# Fitting a helical minibinder to bacterial ferredoxin

This site on ferredoxin, a bacterial electron carrier, poses a mixed chemical problem. It consists largely of loops, with small and polar residues flanked by charges of both signs. A binder must pack against these small side chains while satisfying the polar groups it takes out of water.

Target sequence: MRVNVDFDRCASSGTCVRLAPDIFEIRDDGYLYLLNGEPDDSRRDDLQEAVDSCPTEAISLSES

Starting binder, 83 residues: LRAQLHRVTRIWDRAVADPRLVDASDVLMTRDMDEFERAIDAAARAGGVYSAAEIRKYRRDLRLIRKNWRKMKRRLRRRLAAS

In silico complex, binder last:
Amino acid sequence: MRVNVDFDRCASSGTCVRLAPDIFEIRDDGYLYLLNGEPDDSRRDDLQEAVDSCPTEAISLSES
Amino acid sequence: LRAQLHRVTRIWDRAVADPRLVDASDVLMTRDMDEFERAIDAAARAGGVYSAAEIRKYRRDLRLIRKNWRKMKRRLRRRLAAS
């Protein structure tokens, strides 16, 4: 699957990093980084939770 | 304006992590979303520091956060009731 991030919408809330720290990281500069844009399907439930919990709707999932 | 946005999103994240906090978080979210709105409006009136595009982005962010918080409160209350 593919993880899509609209970096213009991202408020860097930290929710996505807490739910999927292997996929998302907020670094010392305060910006969100996508560590793995095509994670294994075993990560789907955590990633869907991150999508559903984003305050600004910045994250979506698609099938690659 | 980033500081005001970050206060709101921090409250958001704490509520998502612990649904027991939803009612207390709602008080804080309401207060800080209103303060963020006032700060955006003041920055827009003052001019100079923030571009028009930056003001539009912050207004959009706040609009989405208000909409999605209403939905999130319902979700958190359902999770709390099911536990």

All structures and outcomes here are computed predictions, so real binding may differ.

At the start, binder helix 1 meets target A11, S13, T15, R18, S53 and P55. Helix 3 runs past target R9 and contacts the stretch from target E49 to E57. Target residues are always labelled as such; all others are the binder's. Each variant is built on and compared with the working design, the best so far.

## T9V

Is T9V predicted to be better, worse or a tie?

Result: A predicted tie. On helix 1, valine replaces threonine's hydroxyl with a methyl and rests against target S13 as before, which suggests that the hydroxyl adds little. Although D13 gains a hydrogen bond to the backbone of target T15, the working design stays unchanged.

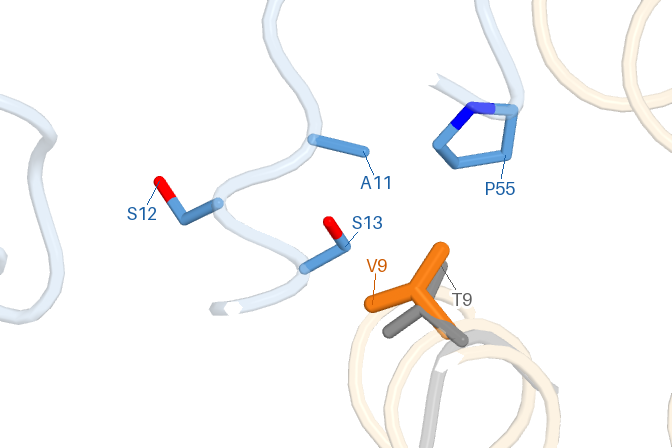
T9V near target A11, S12, S13 and P55, with the old side chain gray, the new one orange and the target residues blue. Throughout, dashed lines are the polar contacts of just the one model drawn; only those that persist from model to model count as bonds in the text.

## T9V and D61Q

Should this pair give tighter, looser or similar binding?

Result: Far tighter, by prediction. On helix 3, D61 simply lies against target T56. Glutamine keeps that contact and hydrogen-bonds to the backbone of target D8, R9 and C10. V9 still meets target S13, and W12 adds packing against target C54.

Since T9V alone ties, the gain points to D61Q. Glutamine is longer than aspartate, uncharged, and able both to donate and to accept hydrogen bonds, which probably suits this loop. Both replacements enter the working design.

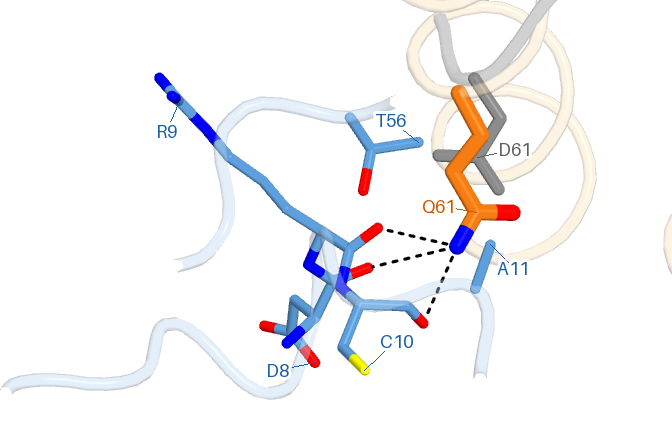
D61Q with target D8, R9, C10, A11 and T56.

## S25A and K57R

Would these replacements strengthen the modelled grip?

Result: No, predicted binding stays roughly where it was. Position 25 on helix 2 has no lasting target contact as either serine or alanine. On helix 3, arginine keeps the positive charge and settles against target D8, which lysine only grazes, but to no evident benefit. Neither replacement is adopted here.

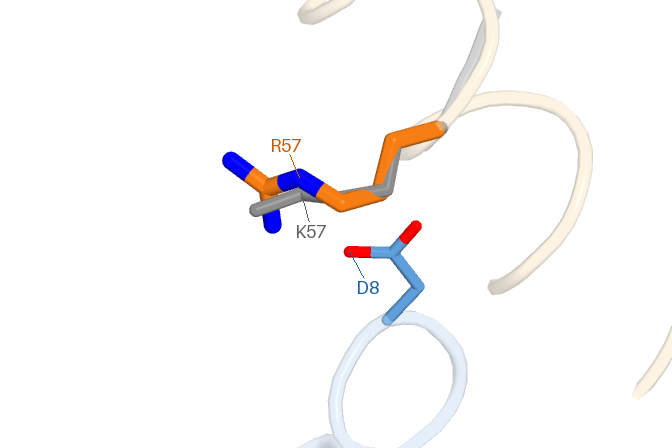
K57R beside target D8.

## T30Q

Is T30Q expected to bind more strongly or more weakly than the working design?

Result: More weakly, in the prediction. Neither threonine nor glutamine at this helix 2 position makes steady contact with the target, so the contacts do not explain the loss. T30 stays.

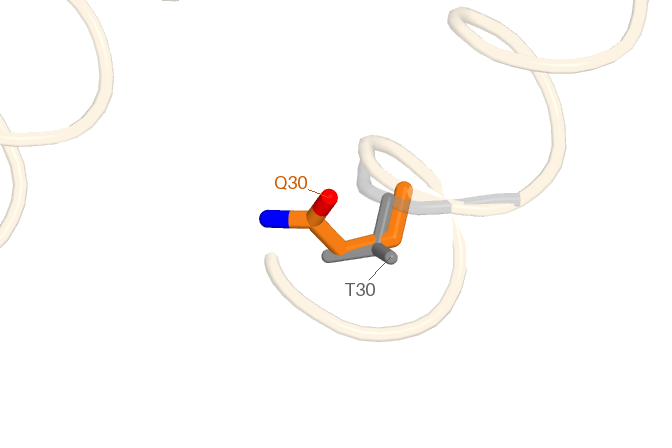
T30Q, with no target residue near enough to draw.

## S25A, D32R, K57R and R60M

With these replacements, does the binder hold on any differently?

Result: Yes, it is predicted to hold on better. On helix 3, R60 presses a positive charge close to target R9, also positive. Methionine preserves the packing without the charge. R57 again leans on target D8, while positions 25 and 32 on helix 2 remain without steady contacts.

Because S25A with K57R ties, relief of repulsion by R60M is a plausible explanation, though no variant separates it from D32R. All four replacements are carried forward.

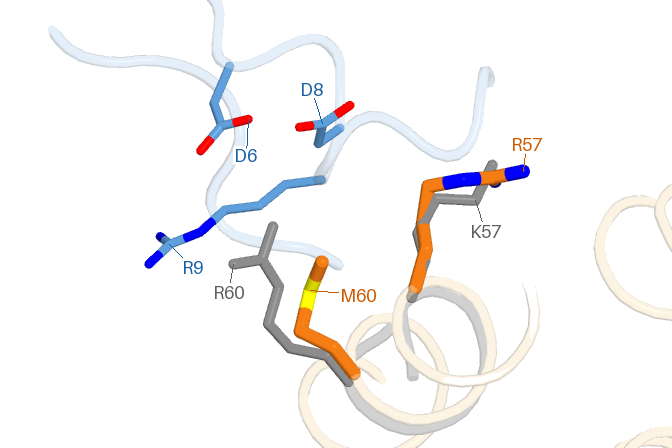
R60M and K57R with target D6, D8 and R9.

## A24E

In which direction does A24E push predicted binding?

Result: Downward, as modelled. The replacement adds bulk and negative charge to helix 2, but neither side chain engages the target consistently, leaving the cause unclear. The working design keeps A24.

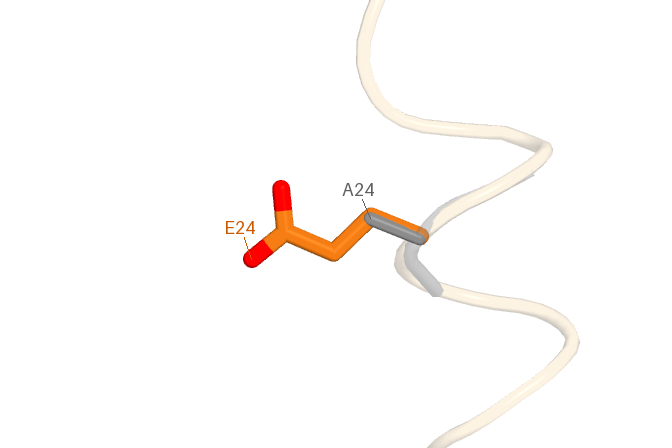
A24E, with no target residue within drawing range.

## I65W

Does I65W come out better, worse or level?

Result: Far worse in the prediction. I65 on helix 3 sits against target P55 and T56, whereas the tryptophan variant cannot be placed on the target reliably. The large ring may not fit where isoleucine does. I65 is retained.

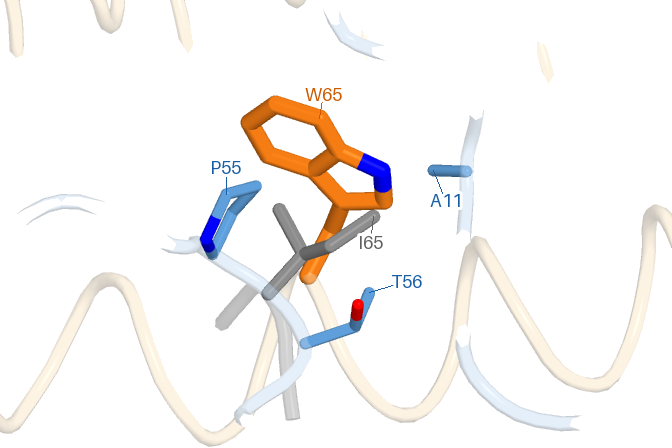
I65W with target A11, P55 and T56.

## L5P

What is the verdict on L5P: tighter, looser or the same?

Result: Much looser predicted binding. L5 on helix 1 covers target A11, which proline hardly reaches. V9 picks up target P55, but Q61 loses its packing against target T56. Proline lacks a backbone NH, so it may disturb the helix as well as remove a nonpolar contact. L5 stays.

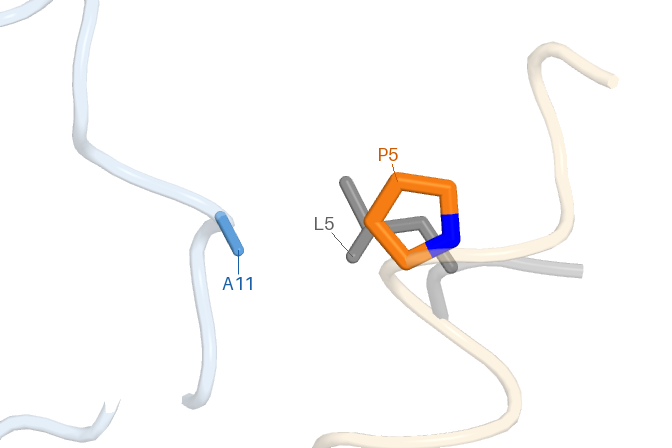
L5P beside target A11.

## Q61R, I65M, R75K and R79H

Would these helix 3 replacements firm up the grip?

Result: No, the predicted grip weakens greatly. R61 still hydrogen-bonds to the backbone of target D8 and C10, but only packs against target R9. M65 keeps isoleucine's partners, target P55 and T56. K75 retains the salt bridge to target E49 while losing arginine's hydrogen bonds to target D52 and S53, and H79 gives up its position's bridge to target E49.

The thinner polar network probably outweighs the contacts gained elsewhere, though no single replacement can be blamed. None is kept.

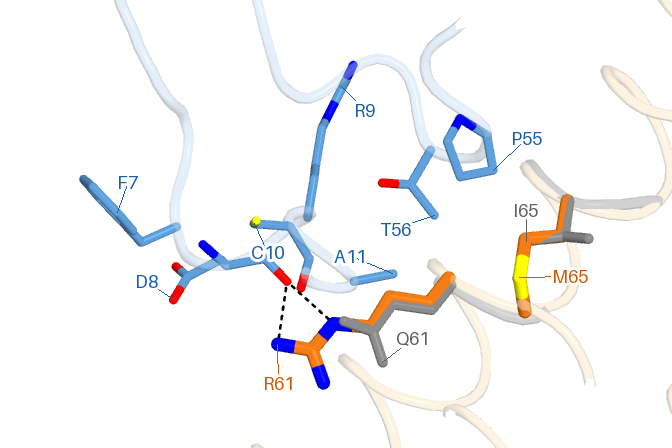
Q61R and I65M with target residues including D8, R9, C10, P55 and T56.

## D13L and Q61E

Does this pair make a stronger or a weaker binder?

Result: A far weaker one is predicted, with no dependable bound arrangement. Leucine on helix 1 cannot reproduce D13's hydrogen bond to target T15 or its salt bridge to target R18. Glutamate at 61 removes the amide donor and would put negative charge near target D8. Either change could be responsible, and both are dropped.

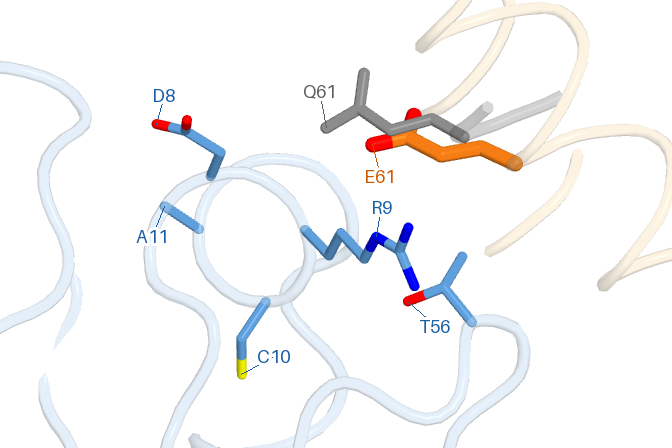
Q61E with target D8, R9, C10, A11 and T56.

## R57I and N68Q

If these are swapped in, does the hold on the target change?

Result: Yes, the modelled hold is much poorer. I57 only brushes target D8. Further along helix 3, N68 hydrogen-bonds to target E57 and the backbone of target P55; glutamine touches both but bonds to neither. Its extra methylene may misplace the amide, although the effect is not isolated. A17 also loses target R18, and Q61 loses target T56. R57 and N68 remain.

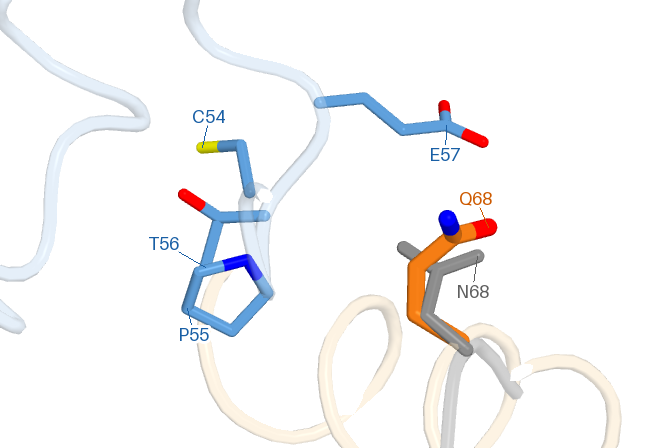
N68Q with target C54, P55, T56 and E57.

## V16D and Q61M

Which way does this pair move binding?

Result: Sharply downward, by prediction. On helix 1, V16 only skims the target, while aspartate gains a hydrogen bond to target T15 and a salt bridge to target R18. M61 packs against target A11 and T56 but forfeits glutamine's bonds to the loop backbone. L64, M72 and R75 lose contacts too. The missing amide plausibly costs more than D16 supplies, but neither replacement is tested alone. Neither is kept.

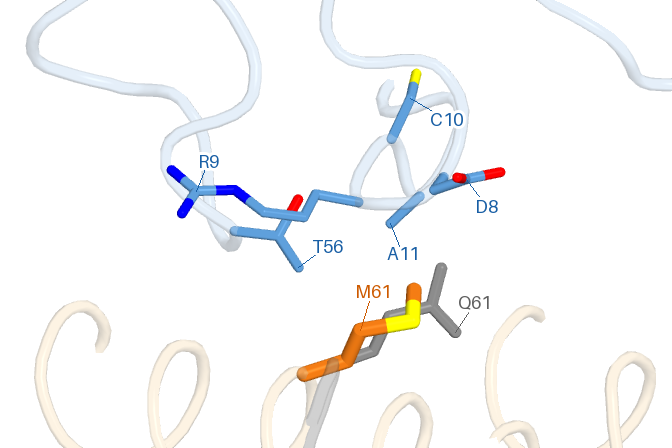
Q61M with target D8, R9, C10, A11 and T56.

## V9I, W12Y, V16L and N68T

Is this variant better, worse or tied?

Result: Predicted to be far worse. I9 extends its packing to target A11 and P55, and L16 reaches target T15. Y12 keeps the hydrogen bond to the backbone of target S53 but loses tryptophan's packing against target S53 and C54. T68 still bonds to the backbone of target P55, but no longer to target E57.

D13 and A17 also lose packing, against target T15 and R18 respectively. Together, the losses seem to outweigh the added nonpolar contact, and the working design stands.

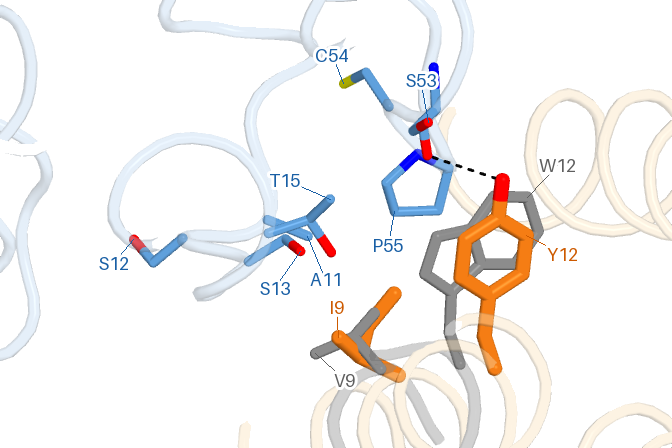
W12Y and V9I with target residues including A11, S13, S53, C54 and P55.

## P19A

Does P19A leave binding tighter, looser or unchanged?

Result: Tighter, as computed. Neither residue has a stable target contact, so the interface offers no direct explanation. Alanine restores a backbone NH and might help helix 2 settle into a favorable shape. P19A joins the working design.

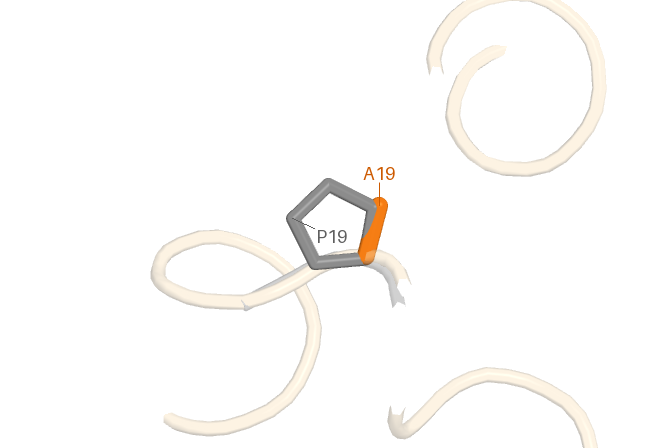
P19A, with no target residue close enough to show.

## V16Q, A17V, L64I and R75D

Would this set improve the binder's grip?

Result: No, the expected grip is far weaker, and no reliable placement emerges. In the working design, V16 lies at the interface's edge, A17 meets target R18, and L64 rests on target R9 and T56. R75D reverses a charge beside target E49 and D52, making repulsion a reasonable suspect. Valine and isoleucine also branch near the backbone and may suit these helices less well. The causes cannot be separated, and the set is discarded.

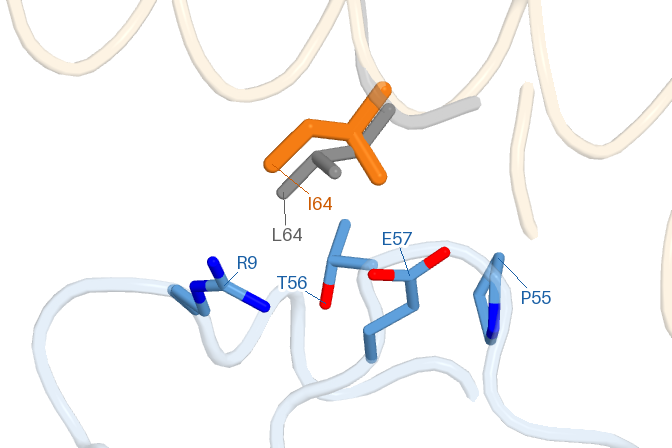
L64I with target R9, P55, T56 and E57.

## R2M, D13N, N68Q and R75Y

Is this variant stronger or weaker than the working design?

Result: Much weaker in the prediction, with its position on the target uncertain. R2 on helix 1 has only glancing contact with target D29, G30 and Y31 to lose. D13N and R75Y remove the charges that pair with target R18 and E49, while N68Q lengthens the side chain that bonds to target P55 and E57. Disrupted polar pairing is a likely shared cause. Nothing is carried forward.

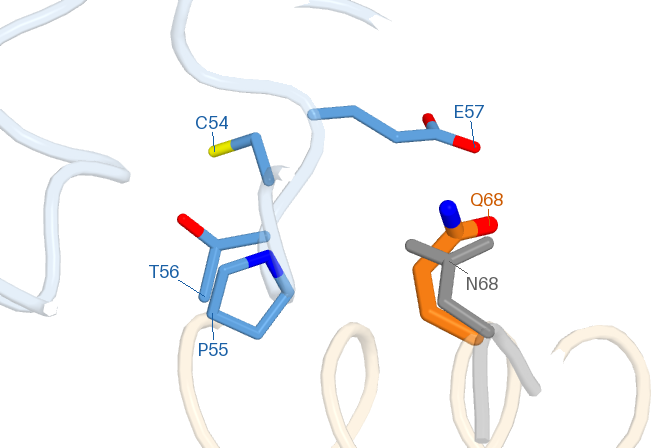
N68Q with target C54, P55, T56 and E57.

## The resulting design

The best design overall carries T9V, P19A, S25A, D32R, K57R, R60M and D61Q. It is predicted to bind far better than the start, with a confidently modelled interface.

Final sequence: LRAQLHRVVRIWDRAVADARLVDAADVLMTRRMDEFERAIDAAARAGGVYSAAEIRRYRMQLRLIRKNWRKMKRRLRRRLAAS

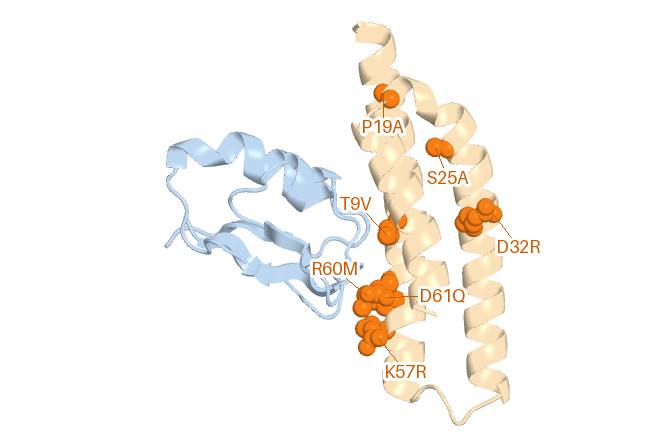
The whole final complex, with the target pale blue, the binder pale orange and side chains that differ from the start as orange spheres.

## What this target wants

The predictions most clearly favor glutamine at 61, whose neutral amide bonds to the backbone of target D8, R9 and C10. Nearby, they favor nonpolar packing by M60, L64 and I65 across target R9, P55 and T56. The rest of helix 3 is best served by a short amide at 68, M72 against target S53, K67 opposite target E57, and arginines at 75 and 79 facing target E49.

On helix 1, the favored design has leucine at 5, a compact side chain at 9, tryptophan's broad ring at 12, and an acid at 13 for target T15 and R18. Many preferences on both helices are inferred from contacts or grouped replacements, so they remain tentative.

The predictions argue against proline at 5, tryptophan's bulk at 65, and combinations that sacrifice the hydrogen bonds of 13, 61, 68 or 75, even when new contacts appear. Away from the interface, they favor alanine at 19 and 24 and threonine at 30 over the alternatives tried.